The target is a bacterial carrier domain-containing protein, and the sequence used here may represent just one of its domains. The site is largely helical, with exposed hydrophobic side chains bordered by loops and several basic residues.

Target sequence: MTNEEITGKVQEIFRDVFQAPELVINPEMTANDVDKWDSLTHLTMIARVEEAFGFRFKLKEMVKMKNVGDMLIIINEKVNA

The binder is an antibody Fv, starting from: VH: QVQLQESGPGLVKPSETLSLTCTVSGFIDKLDDLHWVRQAPGKGLEWLGVIDGKGDIDYNTPFTSRLTISVDTSKNQFSLKLSSVTAADTAVYYCARSEDFASAHWGQGTLVTVSS VL: EIVLTQSPDFQSVTPKEKVTITCRASQSVGFSVHWYQQKPDQSPKLLIKHASLLQSGIPSRFSGSGSGTDFTLTINSLEAEDAATYYCQQLNRLPSTFGQGTKLEIK

Predicted structure:
């Protein structure tokens, strides 16, 4: 799965979960950049990513995830390993 | 339905190794996060470390030289060994299992006293 | 290491009152703050996960809020059974850390 395919899937999840149909994700993006990104929508988004890509995040991956870029790297490692 | 139970000696002599086992009444998934936490009498909670079902470990910094955590998924058990104990290691020791990355399931705790 | 500072350390409270306990992190922990109740001689019990999400089986008088560095646990109408020590925990970074605890007693 290519980085473009991964980014596209994540962007659609973000748009849906955060109710932001025009949102364009970028590697530096954090919850501070998205109005409807709170604790509930964060867990919802994580669950949607896990479902879409067929894996579960580990605690160590979660504690290293500072932004969307880190998430995209982790997804790439999980689906292309 | 998921329950955790700590077991091991309640009394340990100084300089010896404290050894505890936590038995999980369900099963340990290889992605489960399993924690050890302790509480000295009258004090707050202190996180010791975490292990997942694959055996990946992180220790709290002060304990990296003395603490060993291990998991045996075939027995649904994970363990703690703390070497070279002193009276400062006297505490109630808890095991805990994460749900949604929060410690939702705790054992009842076991008091370990370090004394001559 | 991320230090969590709770306030107050101790509070004597009257039943039916609203109680607010705060937890301040030394650096941002996002939403990864969890609240526990511990009664004497018992293990901690998860109340609130991820700052604001009520754990299953916990009475609705408990609520949580906050993100980043400032977090609050609220007991909306205190009951006698709520006399306990309350801890916040961050699990945004390893090592995980707990606040020093807030003891609530009934007047």
């Amino acid at each position: 799965m290519t980085n473009e395919e991964i980014t596209g899937k994540v962007q659609e999840i973000f748009r849906d979960v955060f109710q932001a149909p025009e949102l364009v994700i970028n590697p530096e993006m954090t919850a501070n950049d998205v109005d409807k990104w709170d604790s509930l929508t964060h867990l919802t988004m994580i669950a949607r990513v896990e479902e879409a890509f067929g894996f579960r995040f580990k605690l160590k991956e979660m504690v290293k995830m500072k932004n969307v870029g880190d998430m995209l790297i982790i997804i790439n490692e999980k689906v292309n390993a | 339905q998921v329950q955790l139970q700590e077991s091991g000696p309640g009394l340990v002599k100084p300089s010896e190794t404290l050894s505890l086992t936590c038995t999980v009444s369900g099963f340990i998934d290889k992605l489960d996060d399993l924690h050890w936490v302790r509480q000295a009498p009258g004090k707050g909670l202190e996180w010791l470390g975490v292990i997942d079902g694959k055996g990946d470990i992180d220790y709290n910094t002060p304990f990296t030289s003395r603490l060993t955590i291990s998991v045996d998924t075939s027995k649904n058990q994970f363990s703690l060994k703390l070497s070279s104990v002193t009276a400062a290691d006297t505490a109630v020791y808890y095991c805990a299992r994460s749900e949604d990355f929060a410690s939702a399931h705790w054992g009842q705790g076991t008091l370990v006293t370090v004394s001559s | 290491e991320i230090v969590l500072t709770q306030s107050p350390d101790f509070q004597s409270v009257t039943p039916k009152e609203k109680v607010t306990i705060t937890c301040r992190a030394s650096q941002s922990v996002g939403f990864s703050v969890h609240w526990y109740q511990q009664k004497p001689d018992q293990s901690p019990k998860l109340l609130i996960k991820h700052a604001s999400l009520l754990q299953s089986g916990i009475p609705s008088r408990f609520s949580g809020s906050g993100s980043g560095t400032d977090f609050t646990l609220t007991i909306n109408s205190l009951e006698a059974e709520d006399a306990a020590t309350y801890y916040c925990q961050q699990l945004n970074r390893l090592p995980s850390t707990f606040g020093q605890g807030t003891k609530l007693e009934i007047k």

Binder residues carry HC or LC for the heavy or light chain, and unprefixed residues belong to the target. Numbering is sequential along each chain. All structures and outcomes are computed predictions, untested by experiment. Each round modifies the template, meaning the best design so far.

At the outset, HC F101 lies against F57, L59 and M62, while CDR-H2 faces K58 and K60. The light chain covers the region around S39 and L43 and reaches V63 and K66.

In round 1, HC F101P ranks worse than the starting template. The variant cannot be placed reliably on the target. Proline removes the aromatic ring that meets F57, L59 and M62 and constrains the CDR-H3 backbone, and either change could be responsible.

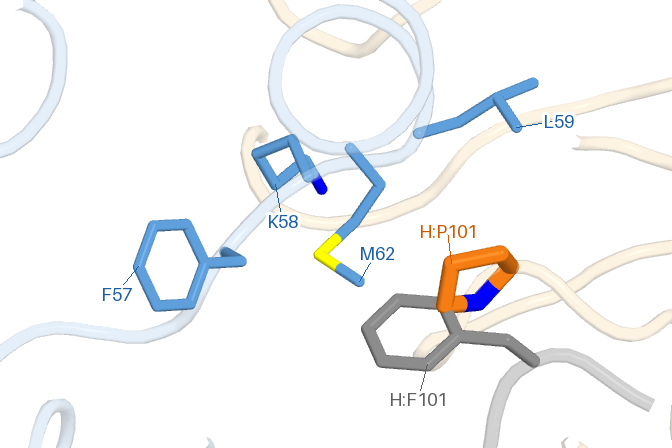
HC F101P beside target F57, K58, L59 and M62, with the old side chain gray, the new one orange and target residues blue. Only one of the repeated predictions is pictured each time, with dashes for its possible hydrogen bonds; the discussion ignores those that don't recur across predictions.

Round 2 tries HC D33M, which is predicted to be deleterious. This CDR-H1 aspartate rests against L59, so a hydrophobic replacement looks reasonable. Methionine may be too long for the space, but the modelled complex is too uncertain to tell.

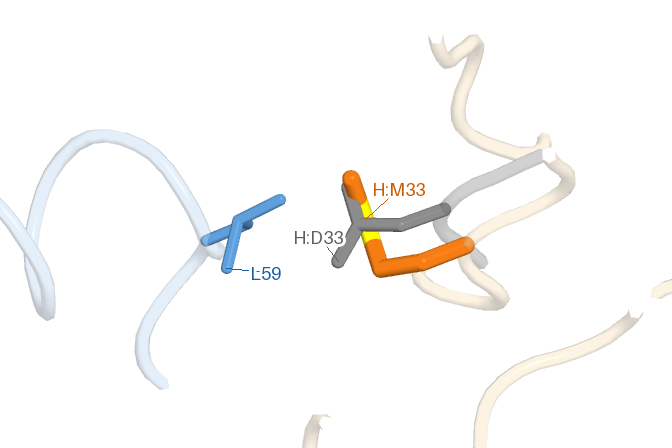
HC D33M beside target L59.

Round 3 pairs HC F101L with LC S52E and ranks worse. Leucine offers less surface than phenylalanine to the patch around L59, and glutamate replaces a small CDR-L2 serine that hydrogen-bonds to S39. No dependable binding arrangement emerges, and neither substitution can be blamed alone.

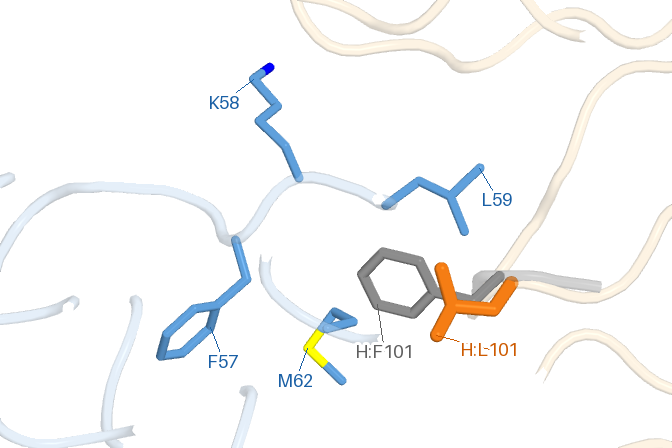
HC F101L with target F57, K58, L59 and M62.

In round 4, HC H35S and HC D52Q together are predicted to weaken binding. The original residues only graze L59 and K58, respectively, and the variant's placement is uncertain, so the contacts explain little. Losing loop support or a negative charge near K58 might matter.

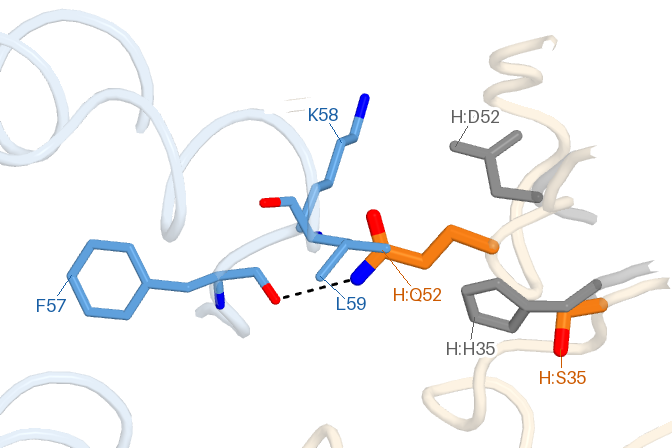
HC H35S and HC D52Q near target F57, K58 and L59.

Round 5 combines HC D56R with LC F31N, and the pair ranks worse. The first puts a positive charge where aspartate forms a salt bridge with K58. The second removes a CDR-L1 ring lying against A31, W37, D38, S39 and H42. Both are plausible costs, though the new contacts cannot be established.

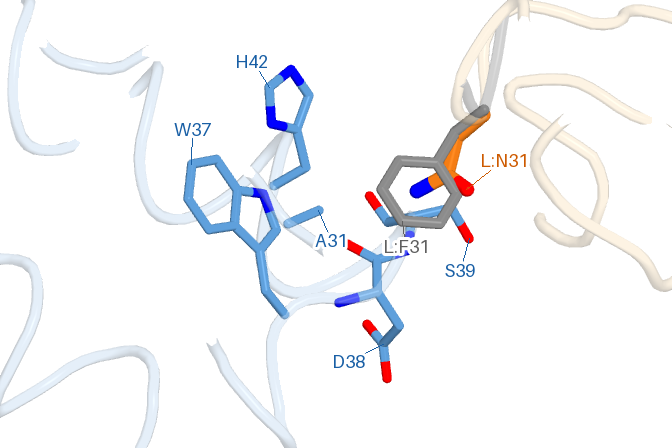
LC F31N, overlaid on the template's pose, with target A31, W37, D38, S39 and H42.

LC F31Y and LC S52Y, in round 6, are jointly predicted to be deleterious. Both original residues touch S39, so enlarging them together may crowd that spot, although there is no trustworthy pose to confirm it. The starting design remains the template.

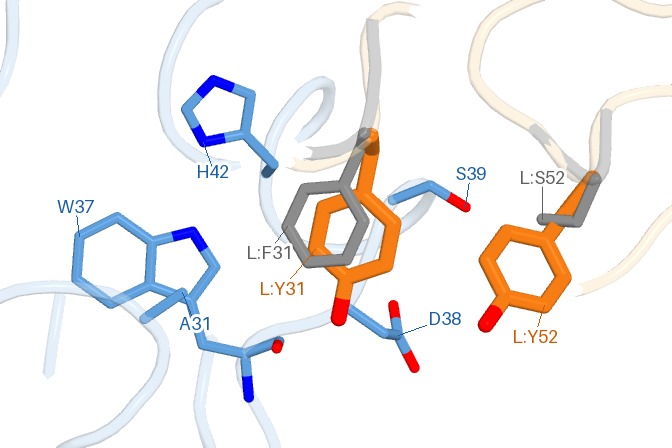
LC F31Y and LC S52Y, overlaid on the template's pose, with target A31, W37, D38, S39 and H42.

In round 7, HC F101W ranks better and becomes the template. Tryptophan keeps the contacts with F57, L59 and M62 and also reaches L43 and I46. Its larger ring system appears to fill the hydrophobic surface between helices more completely, consistent with the poorer results for variants carrying smaller residues here.

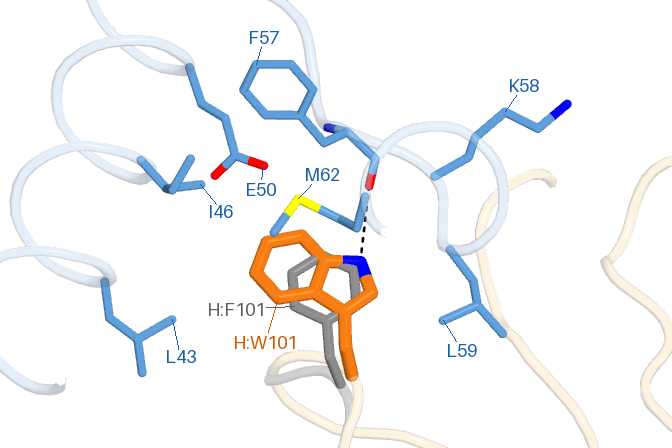
HC F101W among target L43, I46, E50, F57, K58, L59 and M62.

With LC L53M in round 8, the design is predicted to bind more weakly, so leucine stays. In the template this CDR-L2 residue touches S39, L40 and L43, whereas methionine keeps the leucine contacts but loses S39. A branched, less flexible side chain may fit this helix better.

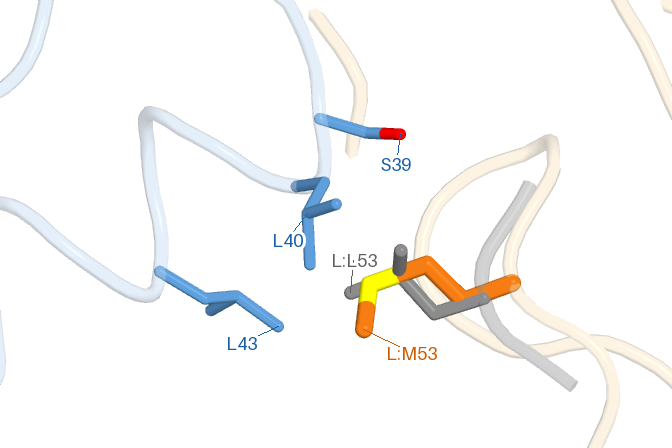
LC L53M against target S39, L40 and L43.

Round 9 introduces LC R93D, which is predicted to be beneficial and is carried forward. Arginine in CDR-L3 places a positive charge close to K66. Aspartate forms a salt bridge there instead, and neighbouring LC N92 gains a backbone hydrogen bond to the same lysine. Relief of charge repulsion is a likely contributor.

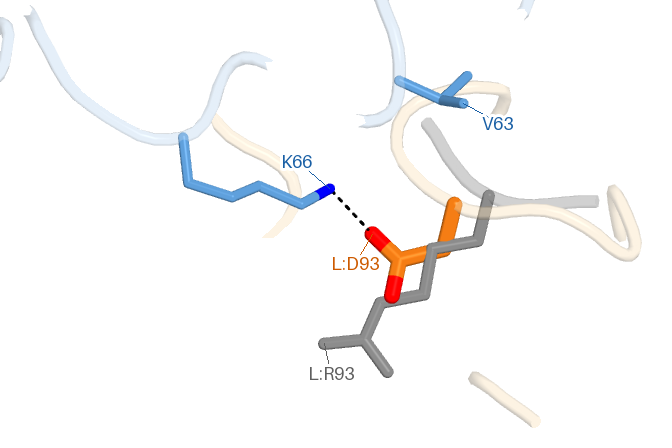
LC R93D near target V63 and K66.

In round 10, HC L31G is predicted to be neutral, leaving the template unchanged. Leucine in CDR-H1 leans on R56 and K58, while glycine makes no persistent target contact. That packing seems to contribute little.

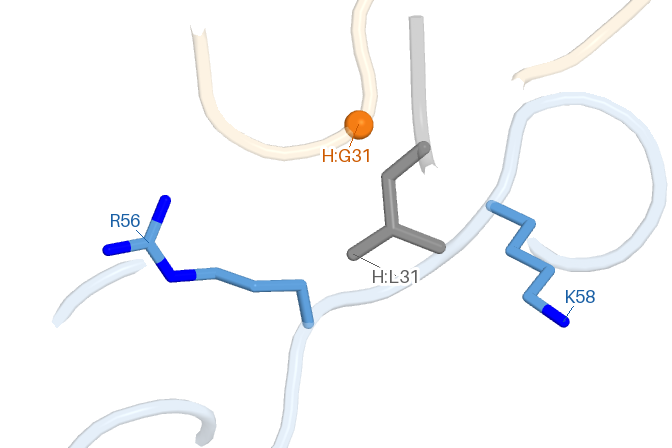
HC L31G beside target R56 and K58.

Round 11 combines HC K54E with LC N92Y and ranks far better, so both enter the template. In CDR-H2, a lysine close to the like-charged K58 gives way to a glutamate that salt-bridges it, and HC D52 gains a salt bridge to K58 too. In CDR-L3, tyrosine preserves the backbone hydrogen bond to K66 and adds packing against that residue. Charge complementarity and extra packing could both help, but their shares cannot be separated.

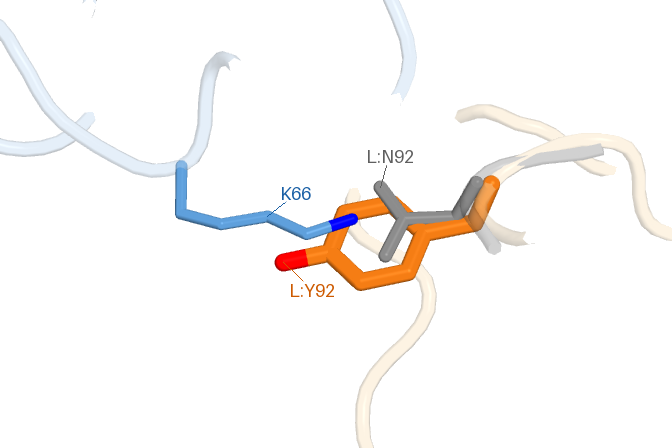
LC N92Y beside target K66.

LC D93Y, in round 12, ranks about the same and is not kept. In the current template the aspartate only brushes V63 and K66, and tyrosine settles against K66. This suggests that avoiding a positive charge here matters more than keeping an acid.

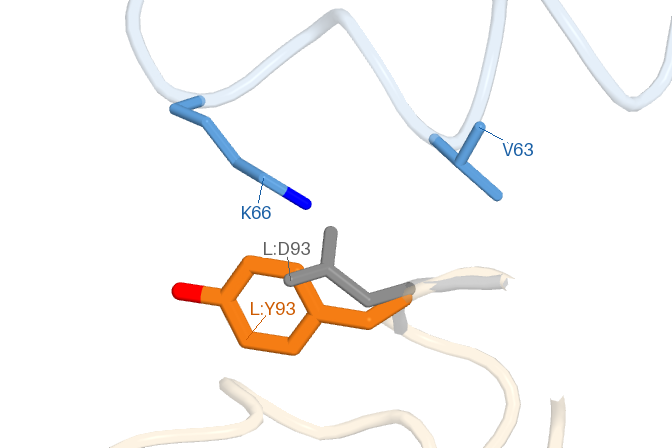
LC D93Y near target V63 and K66.

In round 13, LC F31V is predicted to bind more weakly and is set aside. Phenylalanine spans A31, W37, D38 and S39, but valine scarcely reaches S39, and the LC S52 hydrogen bond to that serine disappears. Hydrophobicity alone seems insufficient without the ring's breadth.

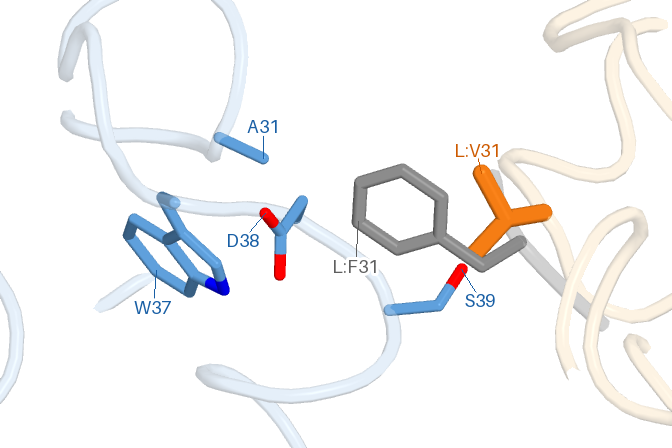
LC F31V with target A31, W37, D38 and S39.

Round 14 tests HC D56W, which is predicted to be neutral, and aspartate is retained. Salt bridges with K58 and K60 are exchanged for packing against L59 and K60, and HC W101 regains an F57 contact absent from the current template. Meanwhile, HC D52 loses its bridge to K58, and K60 loses its hydrogen bond to the HC I57 backbone and its packing with HC D58. The hydrophobic gains appear to offset these losses.

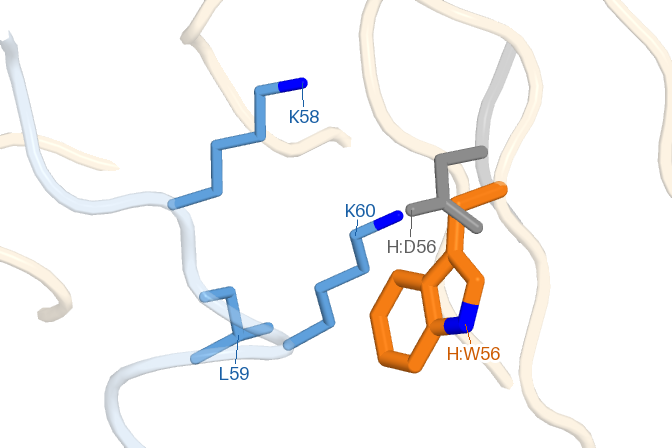
HC D56W beside target K58, L59 and K60.

In round 15, HC L31I leaves the ranking essentially unchanged and is not adopted. Isoleucine rests on R56 as leucine does, in keeping with a tolerant position. The LC S52 hydrogen bond to S39 is lost without evident cost.

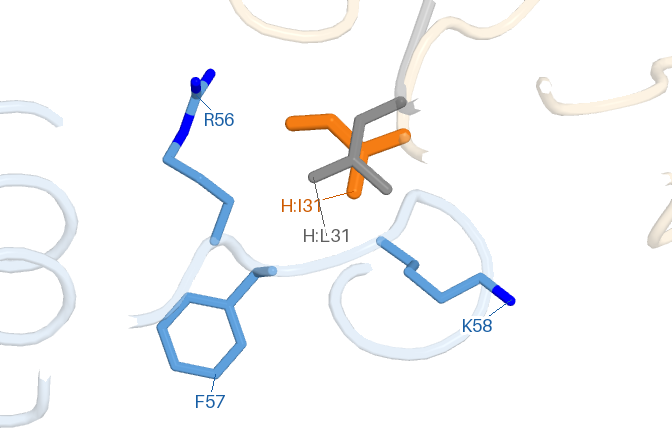
HC L31I near target R56, F57 and K58.

The best design overall is the round 11 template, which carries HC K54E, HC F101W, LC N92Y and LC R93D. It ranks far better than the start, and its interface is predicted with confidence.

Its sequence is: VH: QVQLQESGPGLVKPSETLSLTCTVSGFIDKLDDLHWVRQAPGKGLEWLGVIDGEGDIDYNTPFTSRLTISVDTSKNQFSLKLSSVTAADTAVYYCARSEDWASAHWGQGTLVTVSS VL: EIVLTQSPDFQSVTPKEKVTITCRASQSVGFSVHWYQQKPDQSPKLLIKHASLLQSGIPSRFSGSGSGTDFTLTINSLEAEDAATYYCQQLYDLPSTFGQGTKLEIK

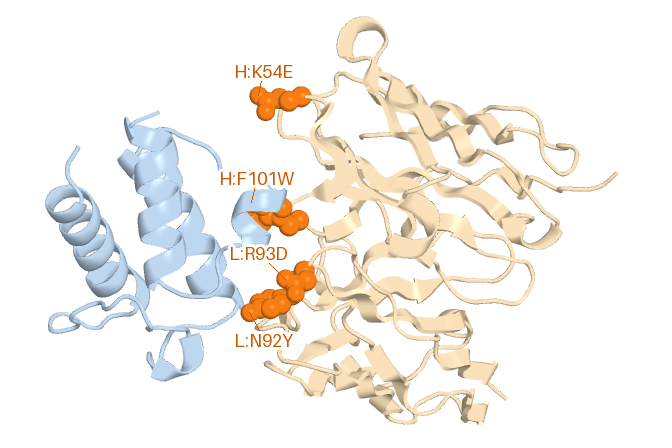
The whole final complex, with the target pale blue, the binder pale orange and side chains that differ from the start as orange spheres.

For this target, the predictions favor a hydrophobic centre with an acidic rim. HC 101 does best with tryptophan, which reaches L43, I46, L59 and M62, while HC V50, LC L91 and LC L94 also surround L59. Around S39, the preferred arrangement is phenylalanine at LC 31 and leucine at LC 53, alongside serine at LC 52, whose replacements are tested only in pairs. Acidic residues at HC 52, 54 and 56 complement K58 and K60, although tryptophan is an even trade at HC 56. Near K66, the favored design has tyrosine at LC 92, supported only together with HC K54E, and either aspartate or tyrosine serves at LC 93. HC 31 tolerates both substitutions tried. The predictions argue against positive charges facing the target's lysines, smaller side chains at HC 101 or LC 31, and methionine at HC 33 or LC 53.